The starting design is a 94-residue minibinder that lays two helices against large ribosomal subunit protein uL18, from Bacteria candidate phyla. Every structure here is computed, and every verdict on binding comes from a prediction of the interface rather than a measurement.

Target: MANKQLAKQKRRQLRTRSKFHGTAERPRLSVYRSNKSIYAQAINDDTSKTTVSVKGSTLTLKKGMTKSDLAYEVGKSIASKLITKKIKAVVFDRGMYAYKGRVKKLAEGLRDGKITV

Starting design: GLEEAKALKAIKEAEFEALENTEDALMEALMTINELQNYAHDEMGKKEGKKVIKELSKLYDIVSDAIFEVGFDADVAKEEIEDLQEEIEELEAQ

Predicted complex (target, then binder):
Amino acid sequence: MANKQLAKQKRRQLRTRSKFHGTAERPRLSVYRSNKSIYAQAINDDTSKTTVSVKGSTLTLKKGMTKSDLAYEVGKSIASKLITKKIKAVVFDRGMYAYKGRVKKLAEGLRDGKITV
Amino acid sequence: GLEEAKALKAIKEAEFEALENTEDALMEALMTINELQNYAHDEMGKKEGKKVIKELSKLYDIVSDAIFEVGFDADVAKEEIEDLQEEIEELEAQ
């Protein structure tokens, strides 16, 4: 139980440090991850408008795909939508998640989709 | 004992599942908040739209914080399940 309180304090501290600002030309890519899915949203913080978003749950998993493969495809899907809007870069906002695992795979998908991260 | 550890593990597994479902529901709520912000930006008068967007941003932050709180609680429950599983395996090996 002491570890739970220390983890909560550390999470709050990390959240404060990871505050990022997106613009129309370089929106903030915000990532949320659960055991079931992963969401990403590209946000223009000047207007609070979401430029593009992808829910992992709307992508059809092919036979044999892992959750990491899904995260990669979410990154690729976001990149495609951003390119259509002539946006080539994002500010990657991992929030309170470590930059590894599915979060990292999403960023790799963005990069492979030609978005500067 | 063994039966007590198994019963507690089942309780913690149900707790973990509820926390995960709550986390997913909160993530859906975040996306709904963003859709409402886009509607306010696109369809409301500039002054009123900006006011609504500001209030929705406060709600967004509250829900975002809840997602991370529930996610940490789920991680703790998962660790407790793993500890109980080890205890069960040790007791079964006796």

Helix 1 runs from the target's Ser34–Lys36 loop across its strands to target Lys49. Helix 2 reaches target Met96 and Tyr97 and the basic N-terminal helix. Both binder helices touch target Tyr32. This design is the first running best.

## Step 1: Leu30 and Tyr60

With glutamate in place of Leu30 and histidine in place of Tyr60, the binder comes out about level in the prediction. On helix 1, Glu30 keeps leucine's packing against target Tyr32 and adds a hydrogen bond to it. On helix 2, positions 60 and 64 lose theirs to that tyrosine. Gains and losses may cancel, and the running best stands.

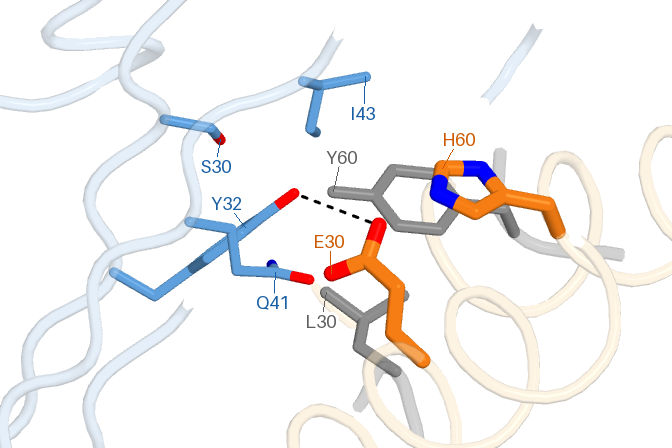
Glutamate in place of Leu30 and histidine in place of Tyr60, with old side chains gray, new ones orange and target residues, including Tyr32 and Gln41, blue. Each close-up shows one of several predicted models, with close polar atoms joined by dashes; the discussion ignores those that don't recur across predictions.

## Step 2: Met31 and Ile67

Tryptophan in place of both Met31 and Ile67 underperforms in silico. Met31 on helix 1 rests against target Tyr39 and Lys55, and Ile67 on helix 2 against target Tyr32. The variant cannot be placed reliably; either large ring might crowd the strands.

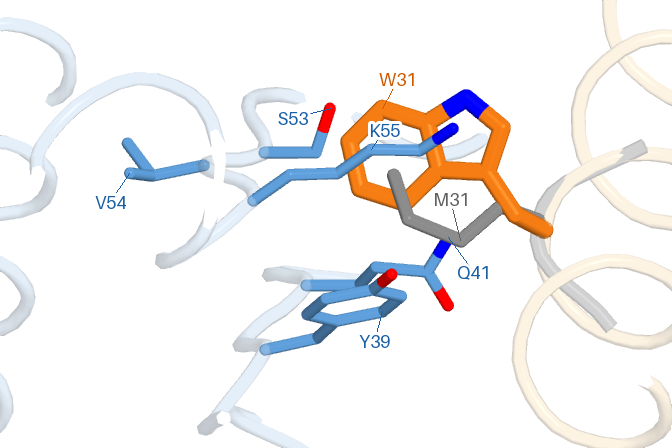
Tryptophan in place of Met31, with target Tyr39 and Lys55.

## Step 3: Glu20 and Asn38

With glutamine in place of both Glu20 and Asn38, the binder is predicted to bind more weakly. These helix 1 residues hydrogen-bond to target Asn35 and the backbone of target Thr50, respectively. The new arrangement is uncertain, and the two effects cannot be separated.

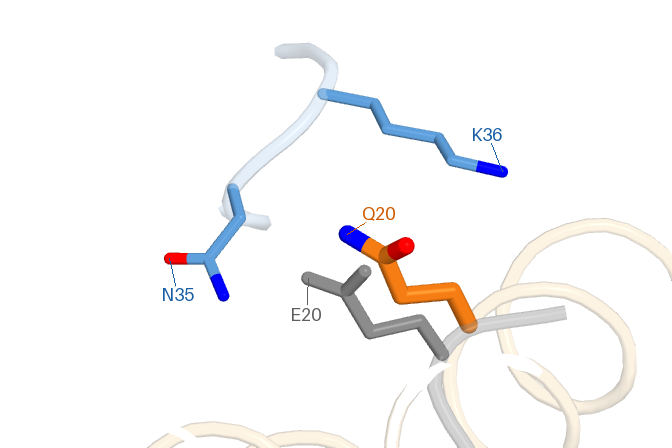
Glutamine in place of Glu20, with target Asn35 and Lys36.

## Step 4: Asp42

Asparagine in place of Asp42 comes out behind in the prediction. The aspartate, late in helix 1, forms a salt bridge with target Lys49. No dependable pose emerges, but the amide's similar size suggests that the charge matters.

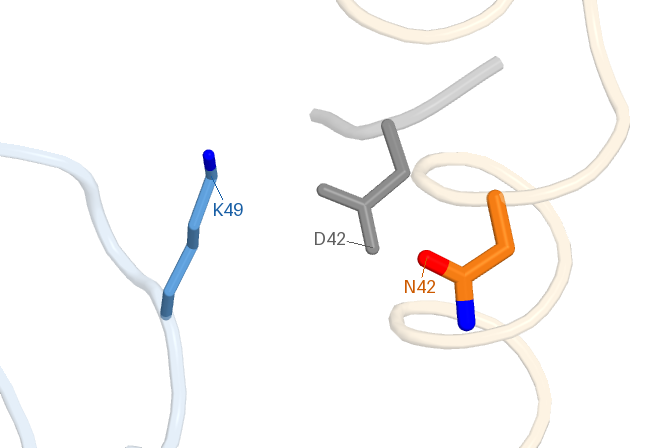
Asparagine in place of Asp42, with target Lys49.

## Step 5: Asp24

Glutamate in place of Asp24 outperforms in silico and joins the running best. This helix 1 position keeps its hydrogen bond to target Ser34 and stops packing against target Lys36. The longer acid may reach the serine more comfortably, though the contacts alone do not explain the gain.

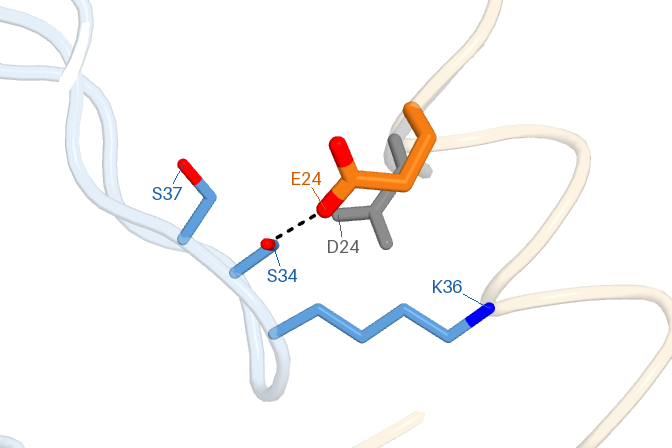
Glutamate in place of Asp24, with target Ser34 and Lys36.

## Step 6: Glu24

Glycine in place of Glu24 falls far behind in the prediction, with no trustworthy pose. Glycine removes the side chain that bonds to target Ser34, and it may also loosen helix 1.

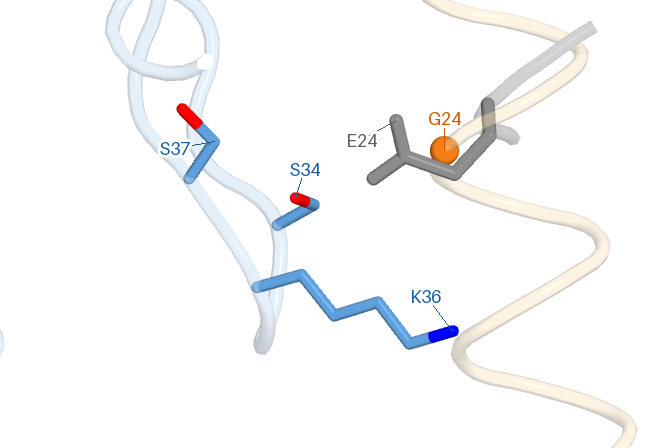
Glycine in place of Glu24, with target Ser34 and Lys36.

## Step 7: Glu69

Tryptophan in place of Glu69 underperforms badly in silico. In the running best this helix 2 glutamate has no consistent partner, and the variant's placement is uncertain, so contacts offer no explanation. Losing negative charge near the target's basic helix may contribute.

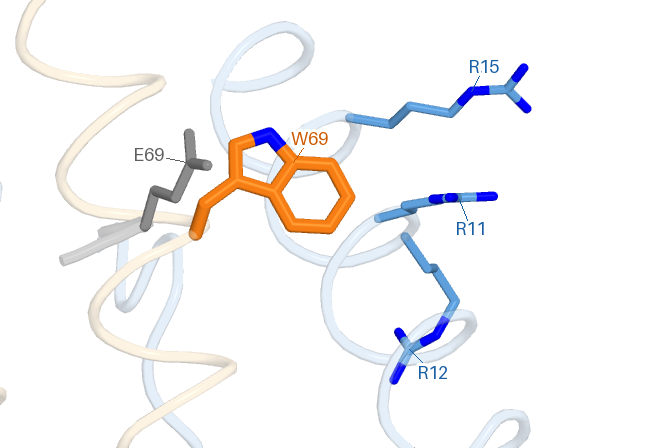
Tryptophan in place of Glu69, with target Arg11, Arg12 and Arg15.

## Step 8: Asn38

With glutamate in place of Asn38, the design is predicted to bind far more weakly. Asparagine hydrogen-bonds to the backbone of target Thr50, in a strand. The variant has no reliable pose; glutamate is longer and cannot donate a hydrogen bond, which may make it a poor backbone partner.

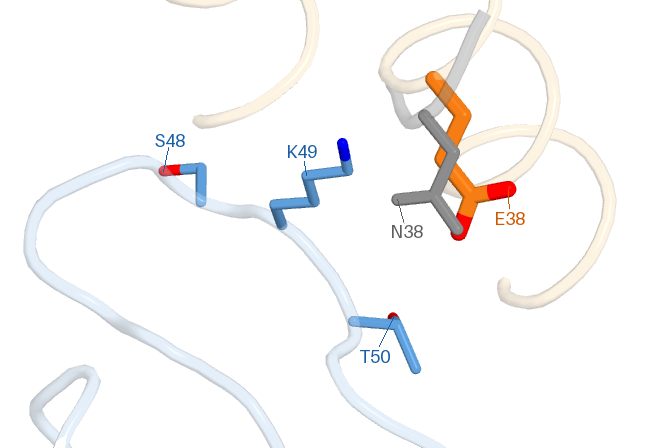
Glutamate in place of Asn38, with target Ser48, Lys49 and Thr50.

## Step 9: Asn38

Tyrosine in place of Asn38 comes out far behind in the prediction. Nothing dependable replaces the bond to target Thr50. Together with the glutamate result, this suggests a site suited to a short amide.

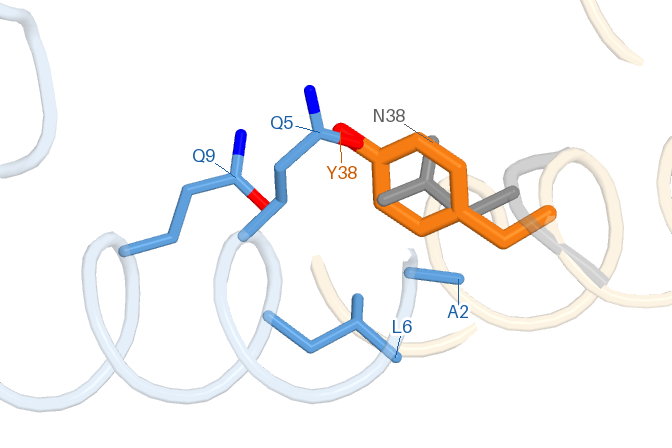
Tyrosine in place of Asn38, the old binder overlaid on the new pose, with target Gln5, Leu6 and Gln9.

## Step 10: Met27

Alanine in place of Met27 underperforms by a wide margin in silico. From helix 1, methionine only grazes target Tyr32, Ser34, Ser37 and Tyr39, yet without it the binder finds no settled position. It may fill a hollow that alanine leaves empty.

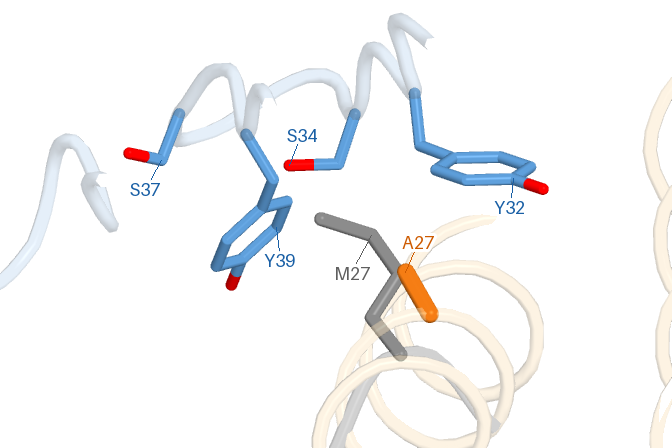
Alanine in place of Met27, with target Tyr32, Ser34 and Tyr39.

## Step 11: Leu30 and Glu69

Tyrosine in place of Leu30 and glutamine in place of Glu69 give a design predicted to bind much more weakly. Leu30 lies against target Tyr32, while Glu69 has no regular contact. The new pose is doubtful, and crowding, lost charge or both could be responsible.

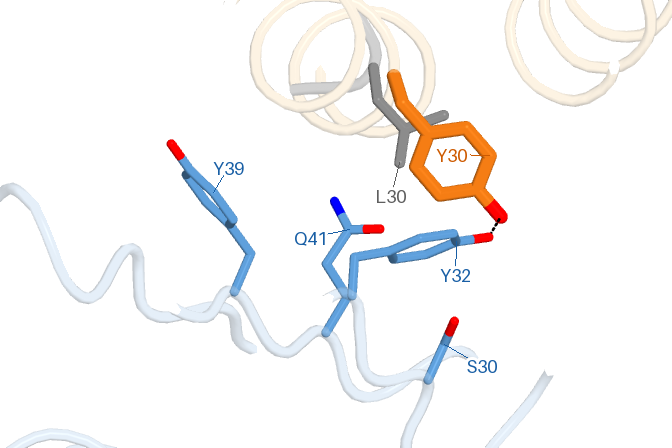
Tyrosine in place of Leu30, with target Tyr32, Tyr39 and Gln41.

## Step 12: Glu28 and Phe72

Leucine in place of both Glu28 and Phe72 lands far behind in the prediction. The pair removes helix 1's salt bridge to target Lys55 and helix 2's ring against target Ala7 and Arg11. No clear pose results, and either loss could matter.

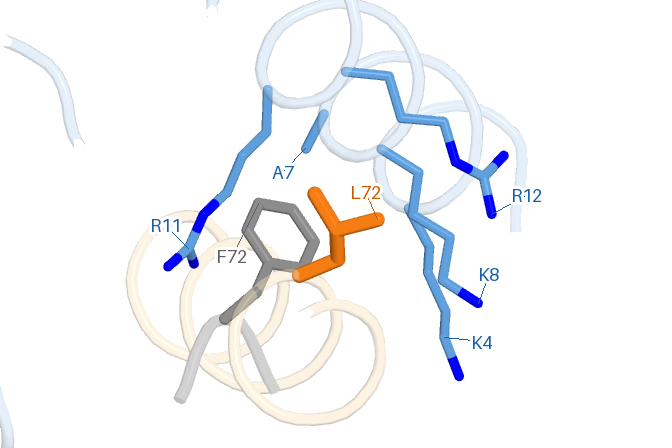
Leucine in place of Phe72, with target Ala7 and Arg11.

## Step 13: Glu20 and Phe68

With aspartate in place of Glu20 and tyrosine in place of Phe68, the binder is predicted to bind more tightly, and both carry forward. Glu20 hydrogen-bonds to target Asn35 and leans on target Lys36; the shorter Asp20 bonds to that asparagine's backbone and forms a salt bridge with the lysine. On helix 2, Tyr68 keeps phenylalanine's packing against target Tyr32, Gly95, Met96 and Tyr97. The salt bridge is a plausible cause, but neither substitution is tested alone.

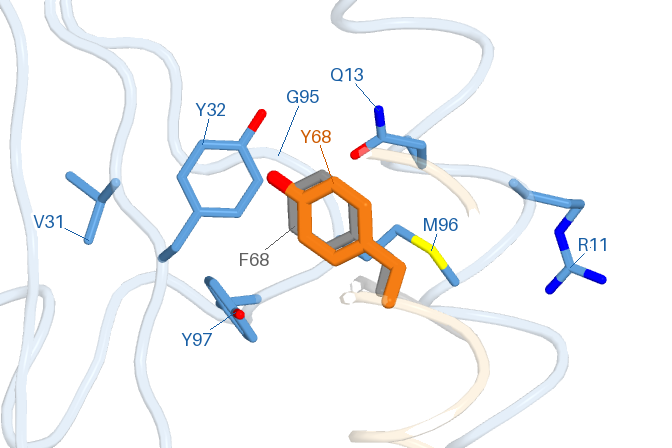
Tyrosine in place of Phe68, with target Tyr32, Gly95, Met96 and Tyr97.

## Step 14: Tyr68

Isoleucine in place of Tyr68 underperforms heavily in silico and leaves the binder's position unresolved. A short, branched side chain probably cannot span target Tyr32 and the target's Gly95–Tyr97 loop as a flat ring does.

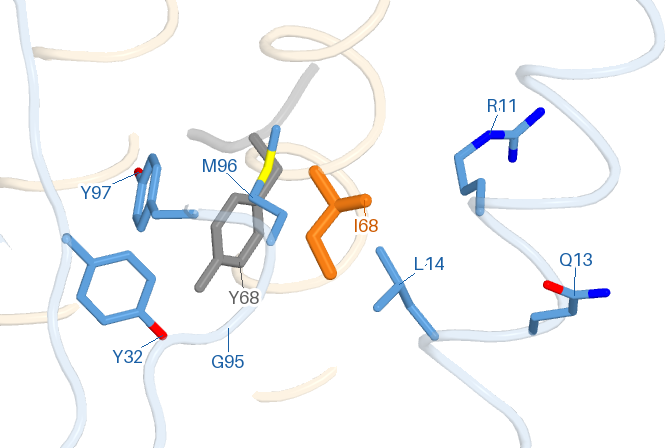
Isoleucine in place of Tyr68, with target Tyr32, Met96 and Tyr97.

## Step 15: Leu30, Met31 and Tyr68

Lysine in place of Leu30, glycine in place of Met31 and leucine in place of Tyr68 together come out far behind in the prediction. Between them, the original residues cover target Tyr32, Tyr39 and Tyr97. No credible pose remains, plausibly because hydrophobic packing is lost, though no single substitution can be blamed.

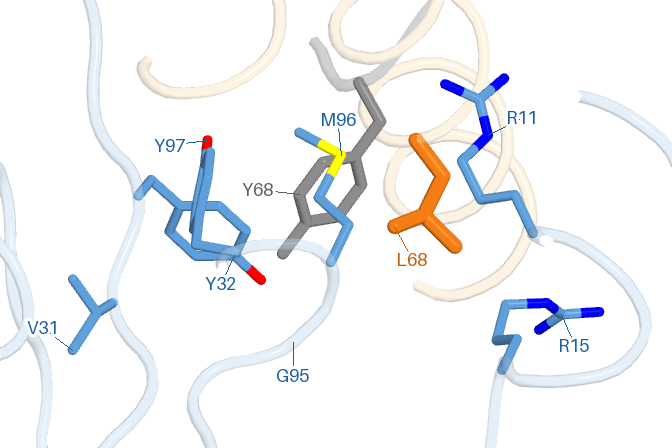
Leucine in place of Tyr68, with target Tyr32, Met96 and Tyr97.

## Step 16: Glu24

With glutamine in place of Glu24, the design is predicted to bind more weakly. The hydrogen bond to target Ser34 survives, and binder Phe72 gains packing against target Arg11, so the contacts do not account for the drop. Negative charge near target Lys36 may be what is missing.

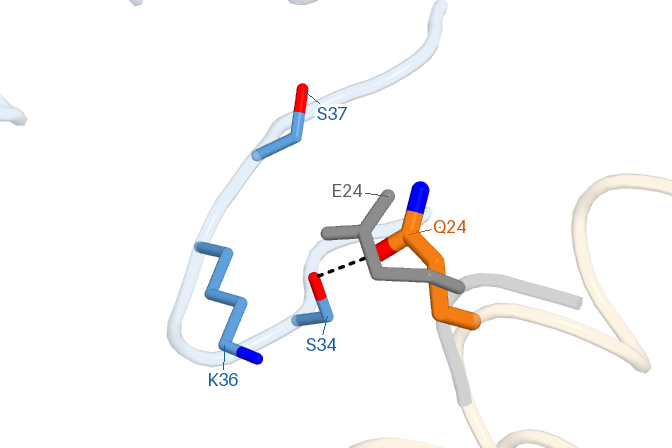
Glutamine in place of Glu24, with target Ser34 and Lys36.

## Step 17: Asp20

Tyrosine in place of Asp20 greatly underperforms in silico. Aspartate holds the backbone of target Asn35 and pairs with target Lys36. The variant's pose is unreliable, but a bulky neutral ring seems unlikely to do both jobs.

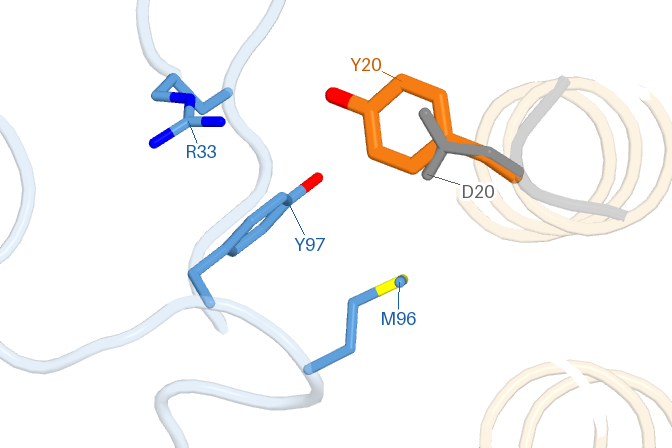
Tyrosine in place of Asp20, the old binder overlaid on the new pose, with target Arg33, Met96 and Tyr97.

## Step 18: Gln37

Arginine in place of Gln37 comes out ahead in the prediction and is kept. Glutamine only brushes target Ser48 from helix 1, whereas the longer arginine packs against it. Elsewhere, binder Asp65 gains a salt bridge to target Arg15, and binder Asp20 and Glu69 settle against target Lys36 and Lys8, respectively. The benefit may therefore involve the whole binder's seating.

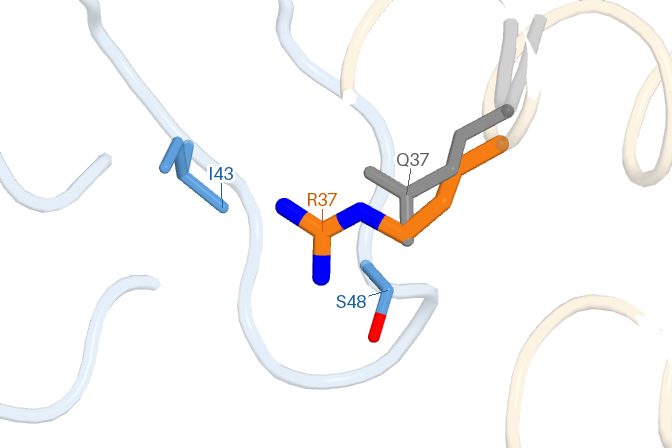
Arginine in place of Gln37, with target Ile43 and Ser48.

## Step 19: Glu23, Asn34 and Glu80

Valine in place of Glu23, serine in place of Asn34 and isoleucine in place of Glu80 outperform the running best in silico, and all are kept. On helix 1, Val23 retains glutamate's packing against target Ser34. The binder's own Ser34 keeps asparagine's hydrogen bond to target Gln41 but loses the one to target Tyr39. Position 80, on helix 2, has no lasting contact before or after. Binder Phe72 gains packing against target Lys10 while other contacts lapse, including the salt bridge to target Arg15, so the source of the gain is unclear.

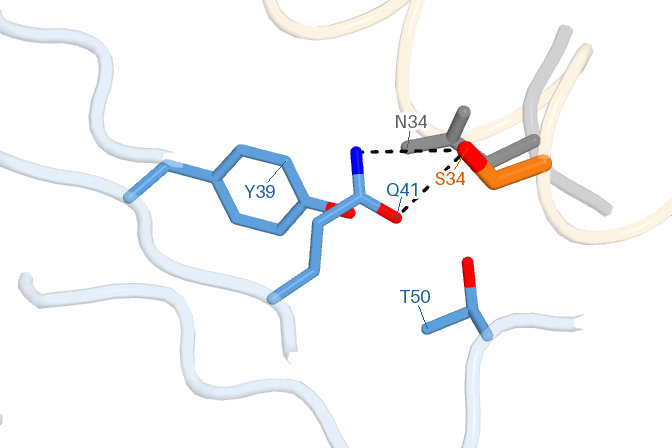
Serine in place of Asn34, with target Tyr39, Gln41 and Thr50.

## The overall best

The design from step 19 is the overall best, predicted to bind far more tightly than the start, with a confidently modelled interface.

Final design: GLEEAKALKAIKEAEFEALDNTVEALMEALMTISELRNYAHDEMGKKEGKKVIKELSKLYDIVSDAIYEVGFDADVAKEIIEDLQEEIEELEAQ

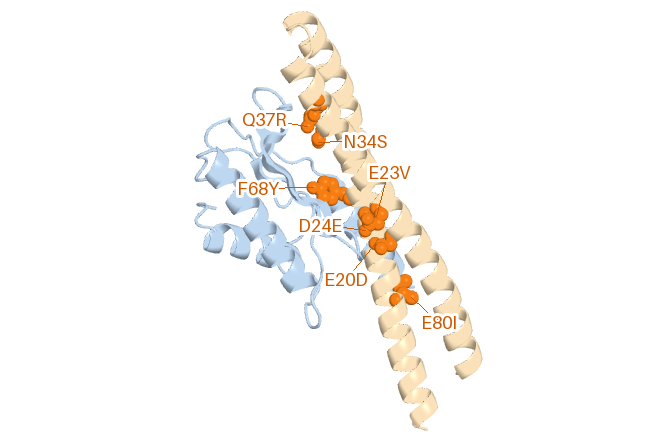
The final complex, target pale blue and binder pale orange, with side chains that differ from the start as orange spheres.

## What the target wants

The predictions favor a hydrophobic center over target Tyr32 and Tyr39, made of binder Met27, Leu30, Met31 and Ile67, with an aromatic ring at 68 reaching the target's Gly95–Tyr97 loop. Single substitutions support Met27 and that ring; the others, like binder Phe72 against the target's helix, are tested only in combination.

Around this center, they favor binder acids facing a basic target: aspartate at 20 and glutamate at 24 by the target's Ser34–Lys36 loop, and aspartate at 42 by target Lys49. Along the strands they prefer asparagine at 38 for the backbone of target Thr50, and arginine at 37 against target Ser48.

The substitutions to avoid, on these predictions, are those that neutralize these acids, cut binder Met27 down to alanine, trade the ring at 68 for an aliphatic chain, enlarge Asn38 or put tryptophan at 69.